# Mutating a nanobody against a bacterial STAS domain-containing protein

The target is a bacterial STAS domain-containing protein: MPKVEVRISGAPEKEKIQSKLAFSAIVKGDVIIQSRLESDATLNDHLVWLWGMLKNERRFLKTLQAEGARISCHCTTSKREIHLLPNAAEMIHLLGIELIIETKSSS

The starting nanobody, numbered sequentially along its chain: QVQLQESGGGLVQAGGSLRLSCKASGITISGYLSTWYRQAPGKERELVALIKFRKRTPTVDSVKGRFTISRDNVQNTVYLEMNNLKPEDTAVYYCNADEGPDEPDYWGQGTQVTVSS

Backbone model:
């Protein structure tokens, strides 16, 4: 059950960013856009959702990065095998952000 | 001359059902990522359902089990089947066809869905 979100760290004026980005929240100093898809959606489904919500904000995201923000798409999963389909990879590329996959310890 | 034309919206009582249609012309809809968005007055536009080449048709949690997206390749049409409608589902519904991130996408003009209590 992956949890997938975009995290914007290190940006000034977080409240202004939150007001511009739909379905965002400030959590522990970061601006977060969490995928609102159902919990059994795949990583690729979540990435398509985030693309759909952010594709018109690409220039704004680049501006934040030029100002020093770190922007990543963060996936938390316990899955041993991670499938990234070509169209989802292209979406992350065109958003211009990292995809970070955090695997939980399964010992 | 790509056109997406939504239809099937209207006024319905809570608990009722509607089926929205998005008929495409100028493109072959099966080659596109098809999505439905909705925007209620004063709210942000929300992607609520998507269909891809694979069989999965995910929806947002708030409509899970009530809304189903589907596609008819012969009719070149994407559908949104909405059941057990609630006043909170009141919005303008738009279809979108997206060939890929680096290509233009296409939007319909929207169809109003109004759910009365």
């Amino acid at each position: 059950m992956p949890k997938v979100e975009v995290r914007i760290s290190g940006a000034p004026e977080k409240e202004k960013i939150q007001s511009k980005l739909a379905f965002s929240a400030i959590v522990k100093g970061d601006v977060i856009i969490q995928s609102r898809l159902e919990s059994d959606a795949t990583l690729n489904d979540h990435l398509v959702w985030l693309w759909g919500m952010l594709k018109n904000e690409r220039r704004f995201l680049k501006t934040l990065q030029a100002e020093g923000a770190r922007i990543s798409c963060h996936c938390t999963t316990s899955k041993r095998e991670i499938h990234l389909l070509p169209n989802a990879a292209e979406m992350i590329h065109l958003l211009g952000i990292e995809l970070i996959i955090e695997t939980k310890s399964s010992s | 001359q790509v056109q997406l034309q939504e239809s099937g919206g209207g006024l319905v009582q809570a608990g009722g059902s509607l089926r929205l249609s998005c008929k495409a012309s100028g493109i072959t809809i099966s080659g596109y990522l098809s999505t439905w968005y909705r925007q209620a007055p004063g709210k942000e536009r929300e992607l609520v359902a998507l269909i891809k080449f694979r069989k999965r048709t995910p929806t947002v949690d708030s409509v899970k089990g009530r809304f189903t997206i589907s596609r008819d390749n012969v009719q070149n049409t994407v559908y949104l089947e909405m059941n057990n409608l609630k006043p909170e589902d009141t919005a303008v519904y738009y279809c979108n066809a997206d060939e890929g991130p680096d290509e233009p996408d296409y939007w319909g003009q929207g169809t109003q869905v109004t759910v009365s209590s």

All structures and binding effects described here are predicted by computation, and none is measured.

## Round 1: P101R

What happens when P101R puts arginine into the binder's CDR3 loop?

The mutation is predicted to improve binding, and this design becomes the reference, the best so far, on which further mutations are made and judged. Pro101 rests against target Trp51, Glu90, Met91 and Leu94, whereas arginine only grazes Trp51, Glu90 and Leu94. These contacts do not explain the gain, though a freer backbone or a positive charge near Glu90 might contribute.

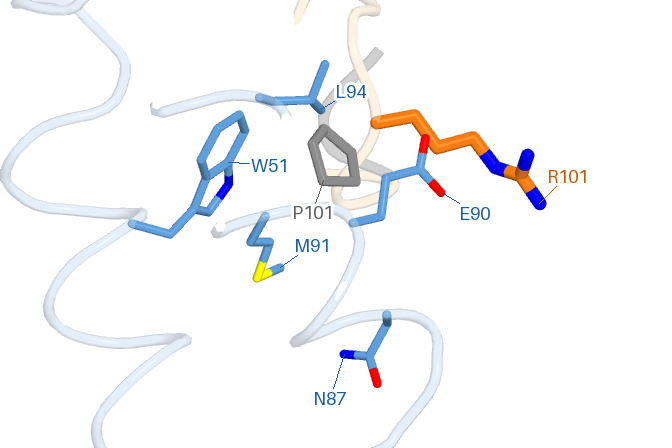
P101R near target Trp51, Asn87, Glu90, Met91 and Leu94, with the old side chain gray, the new one orange and target residues blue. Here and below, any dashes link polar atoms that lie close in one sampled model; the text follows the consensus of the predictions, so the two can differ.

## Round 2: D102S

Does removing the neighboring CDR3 charge with D102S matter?

The variant scores about level with the reference, so Asp102 stays. Aspartate forms a salt bridge with target Arg58 and lies against Leu94, while serine only brushes both. That salt bridge seems to add little.

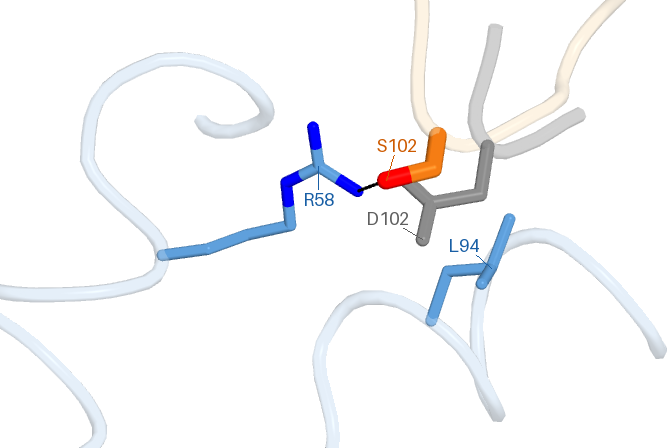
D102S beside target Arg58 and Leu94.

## Round 3: R56I

How does R56I, in CDR2, fare?

It scores far below the reference and is dropped. Arg56 touches target Thr42 and pairs with the negative charge of Asp45. Isoleucine cannot offer that carboxylate a polar partner, which may be why the variant has no reliably modelled binding position.

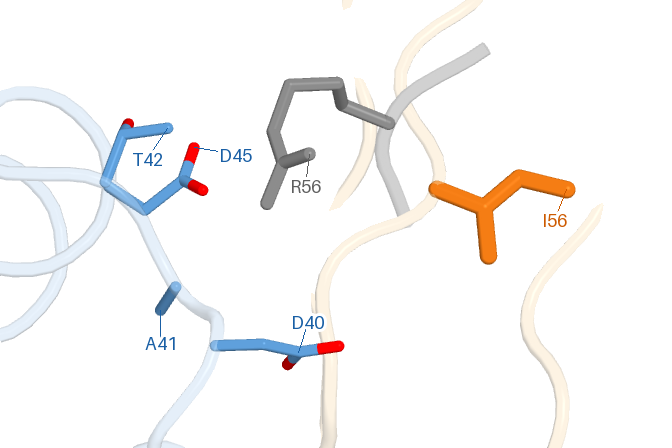
R56I laid onto the reference pose, near target Asp40, Ala41, Thr42 and Asp45.

## Round 4: T59A

What follows when T59A trims a CDR2 threonine?

The result is a large predicted loss, and Thr59 is retained. It holds target Glu38 through both backbone and side-chain hydrogen bonds. Alanine lacks the hydroxyl, which probably supports this whole arrangement, although the variant's placement is too uncertain to show what breaks.

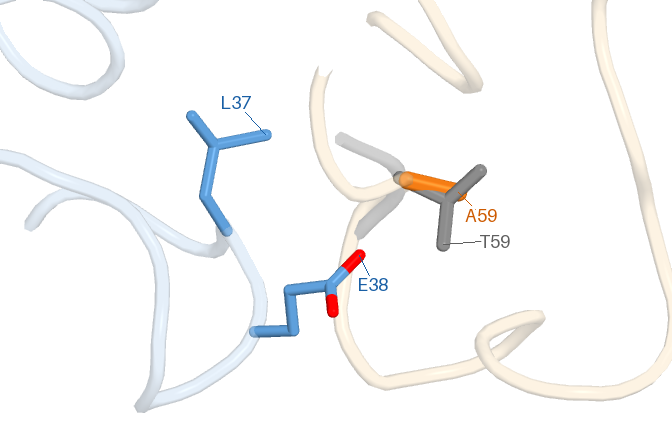
T59A overlaid on the reference pose, beside target Leu37 and Glu38.

## Round 5: P58A

What does alanine do one position earlier, in P58A?

This design is superior by the score and becomes the reference. Ala58 sits against target Leu37 and Asp45, as proline does. Elsewhere, binder Leu50 now reaches Leu37, and binder Lys64 gains a salt bridge to target Asp40. Removing the rigid ring may let CDR2 settle more comfortably.

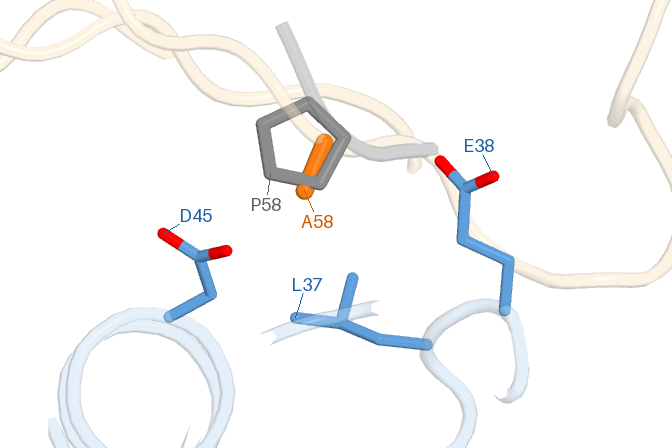
P58A with target Leu37, Glu38 and Asp45.

## Round 6: L50E and K52F

How do L50E and K52F act together in CDR2?

They are predicted to impair binding greatly, and neither is kept. Leu50 covers target Leu37 and Val48, while Lys52 pairs with Asp45. In the variant, Glu50 instead bonds to target Trp51 and Lys55, and Phe52 meets Glu90 and Met91. Framework salt bridges to target Arg36 and Glu38 disappear. The binder appears to shift to a less favorable position, but the two mutations' effects cannot be separated.

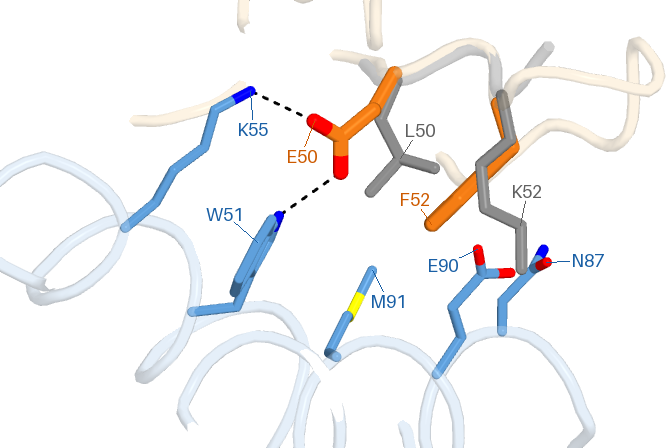
L50E and K52F, with the old binder laid onto the new pose, near target Trp51, Lys55, Asn87, Glu90 and Met91.

## Round 7: R56S and D98G

What if R56S in CDR2 accompanies D98G in CDR3?

The pair makes a much poorer predicted binder and is discarded. In this reference, Arg56 only skims target Thr42, while Asp98 hydrogen-bonds to target Trp51 and forms a salt bridge with Lys55. Neither small replacement keeps a stable contact, and binder Leu50 leaves target Leu37. Losing the aspartate's bonds is a plausible cause, though it is not isolated here.

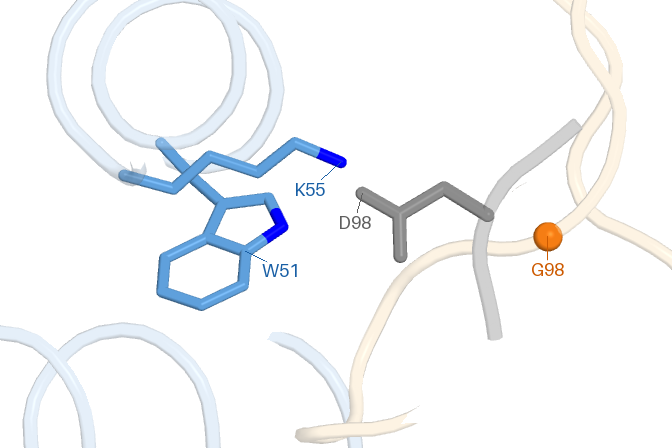
D98G beside target Trp51 and Lys55.

## Round 8: A58S and D98I

What comes of combining A58S with D98I?

The combination is far inferior by the score, so the reference stands. Serine adds a hydroxyl where Ala58 meets target Leu37 and Asp45, and isoleucine cannot reproduce Asp98's polar bonds to target Trp51 and Lys55. No dependable model of the complex emerges, and either mutation could be responsible.

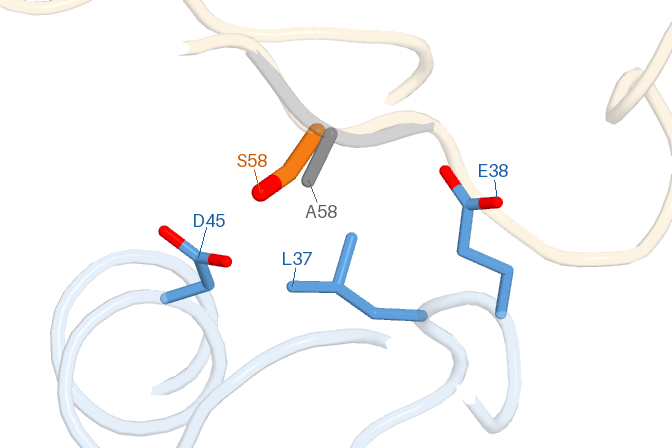
A58S placed on the reference pose, near target Leu37, Glu38 and Asp45.

## Round 9: R56H

How does histidine compare with arginine in R56H?

Predicted binding is essentially unchanged, and Arg56 remains. Histidine trades a glancing contact with target Thr42 for a hydrogen bond and packing with Asp45, while binder Leu50 loses target Leu37. Taken with R56I, this suggests that a polar group able to reach Asp45 suits the position.

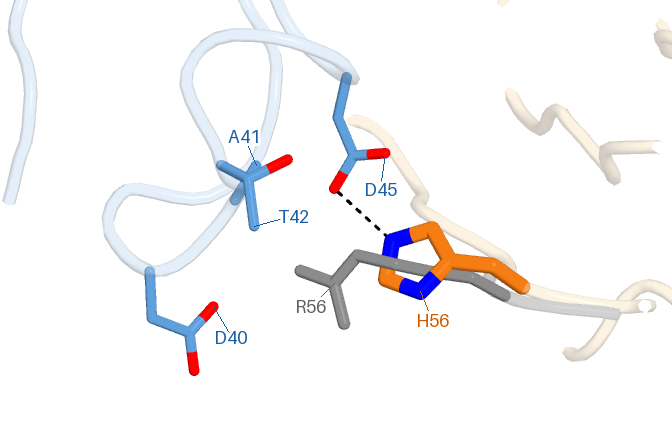
R56H near target Asp40, Ala41, Thr42 and Asp45.

## Round 10: G100N and D105E

What is the effect of G100N plus D105E, both in CDR3?

Together they bring a large predicted loss and are set aside. Gly100 lightly touches target Trp51, Glu90, Met91 and Leu94, whereas asparagine lies against Asn87 and Met91 and hydrogen-bonds to the Asn87 backbone. Glu105 preserves aspartate's salt bridge to target Lys55 and adds a hydrogen bond to target Asn56. These added contacts leave the loss unexplained.

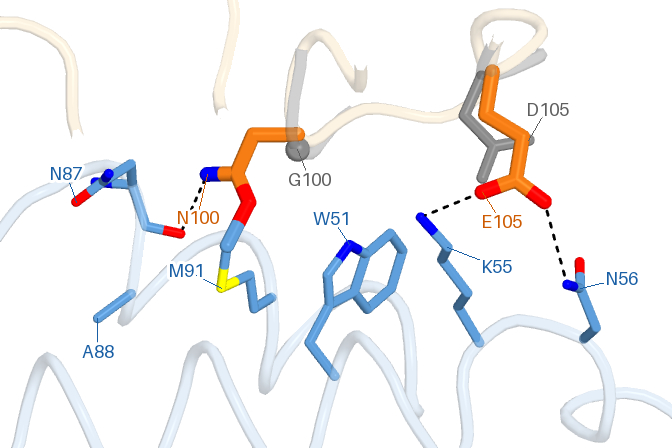
G100N and D105E with target Trp51, Lys55, Asn56, Asn87, Ala88 and Met91.

## Round 11: G100L

And a hydrophobic side chain alone, with G100L?

The design scores far below the reference and is not kept. Leucine turns glycine's faint contacts into packing against target Trp51, Asn87 and Met91, so the contacts again offer no explanation. Its particular shape may strain the loop in this design.

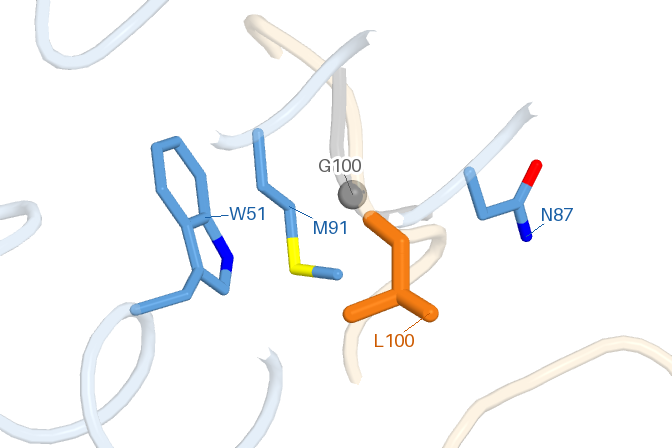
G100L beside target Trp51, Asn87 and Met91.

## Round 12: D98Q

What happens when D98Q exchanges a CDR3 acid for an amide?

It is predicted to impair binding severely, so Asp98 stays. Glutamine hydrogen-bonds to target Trp51 and Lys55 but cannot form aspartate's salt bridge. Binder Arg101 also gains contact with target Glu90, and binder Leu50 loses Leu37. This single mutation suggests that hydrogen bonds cannot substitute for aspartate's charge and short reach.

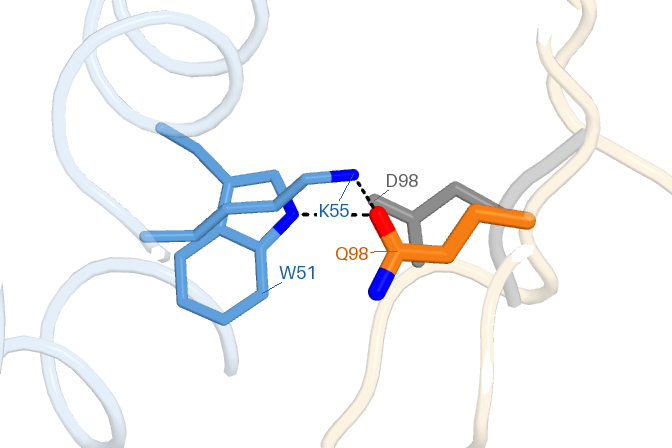
D98Q with target Trp51 and Lys55.

## Round 13: L50R

How does the design respond to L50R in CDR2?

It becomes a far poorer predicted binder, and Leu50 is retained. Leucine nestles against target Leu37 and Val48, while the arginine variant cannot be placed with confidence. This nonpolar patch probably disfavors charge, which also fits the variant containing L50E.

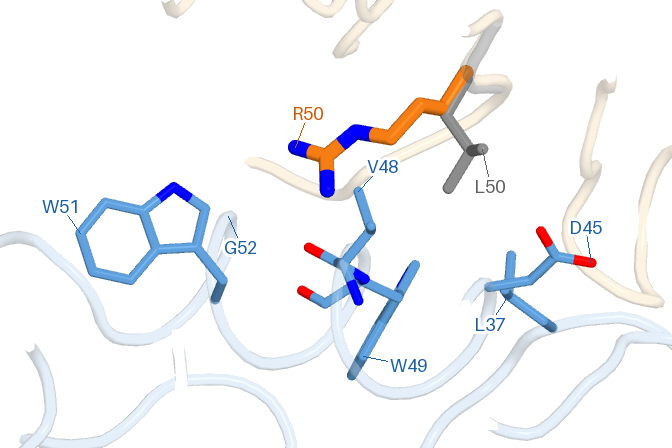
L50R laid onto the reference pose, among target Leu37, Asp45, Val48, Trp49, Trp51 and Gly52.

## Round 14: K52Y and G100I

What do K52Y in CDR2 and G100I in CDR3 do together?

They yield a predicted gain, and both enter the reference. Tyr52 replaces lysine's salt bridge to target Asp45 with a hydrogen bond and also leans on Val48. Ile100 packs against target Asn87 and Met91, where glycine offers little. Binder Leu47, Leu50 and Asn96 gain contacts with target Met53, Trp49 and Lys55, respectively, while binder Lys64 loses its salt bridges.

Tyrosine's hydroxyl and ring plausibly suit a partly polar, partly nonpolar surface, but neither mutation can take the credit alone. Given G100L, hydrophobic bulk at position 100 is not a sufficient explanation.

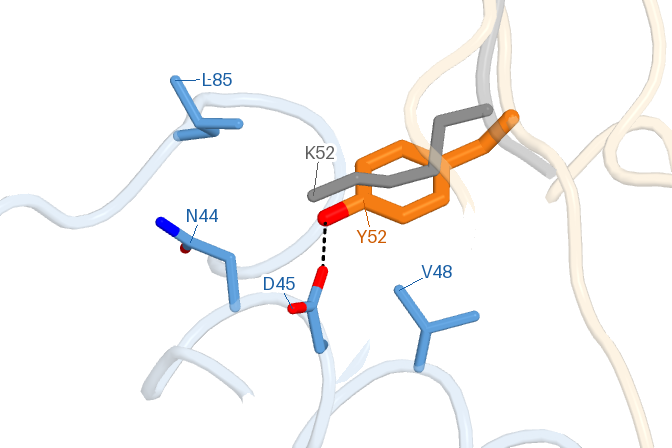
K52Y near target Asn44, Asp45, Val48 and Leu85.

## Round 15: L33I and D98M

How does L33I in CDR1 fare alongside D98M?

The pair is inferior by the score and is dropped. Ile33 touches target Val48, as leucine does. Met98 rests on target Trp51 and Gly52 but gives up aspartate's polar bonds, and binder Asn96 loses its hydrogen bond to target Lys55. New contacts from binder Glu44, Arg56 and Glu99 apparently do not compensate. Given D98Q, position 98 is the likelier cause.

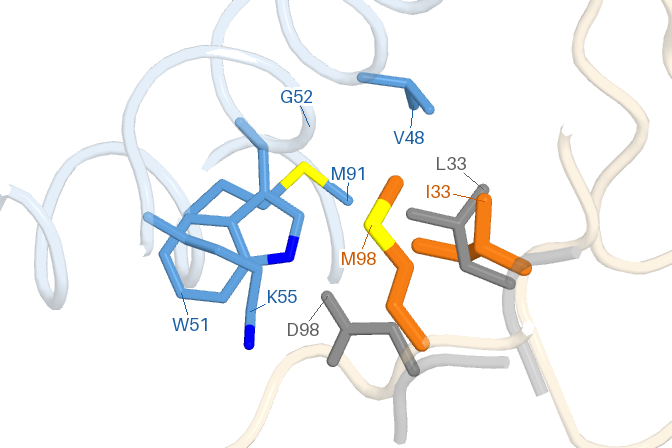
D98M and L33I with target Val48, Trp51, Gly52, Lys55 and Met91.

## Round 16: K55G and E99V

What follows from K55G in the binder's CDR2 and E99V in its CDR3?

The variant scores below the reference, so neither is adopted. These positions make no lasting target contact before or after. Elsewhere, binder Tyr52 and Lys64 gain polar interactions, but Leu47 loses target Gly52 and Met53, and Leu50 loses target Leu37. The effect may be indirect, through loop shape.

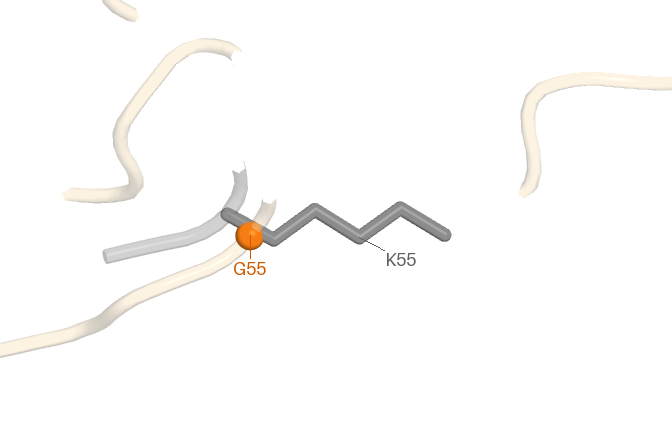
K55G on the binder, with no target residue close enough to draw.

## The resulting design

The best design comes from round 14, carries K52Y, P58A, G100I and P101R, and scores far above the start, with a confidently predicted interface.

Its sequence: QVQLQESGGGLVQAGGSLRLSCKASGITISGYLSTWYRQAPGKERELVALIYFRKRTATVDSVKGRFTISRDNVQNTVYLEMNNLKPEDTAVYYCNADEIRDEPDYWGQGTQVTVSS

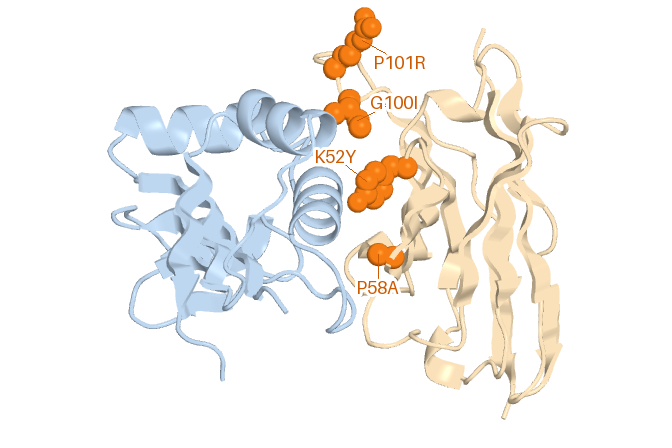
The whole final complex, with the target pale blue, the binder pale orange and side chains that differ from the start as orange spheres.

## What this target wants from a binder

The predictions favor a nonpolar center, with binder Leu33, Leu47 and Leu50 covering target Leu37, Val48, Trp49 and Met53. Around it, they favor specific polar partners: threonine at 59 for target Glu38, aspartate at 98 for target Trp51 and Lys55, and arginine or histidine at 56 near target Asp45. Binder framework residues Tyr37, Glu44, Glu46, Val60 and Asp61 extend the modelled interface but are untested.

They also favor alanine at 58 and arginine at 101 over proline, and Tyr52 with Ile100 as a pair. They disfavor charge at 50, isoleucine at 56, alanine at 59, neutral residues at 98, and leucine introduced alone at 100. Extra contacts do not by themselves make a better predicted binder.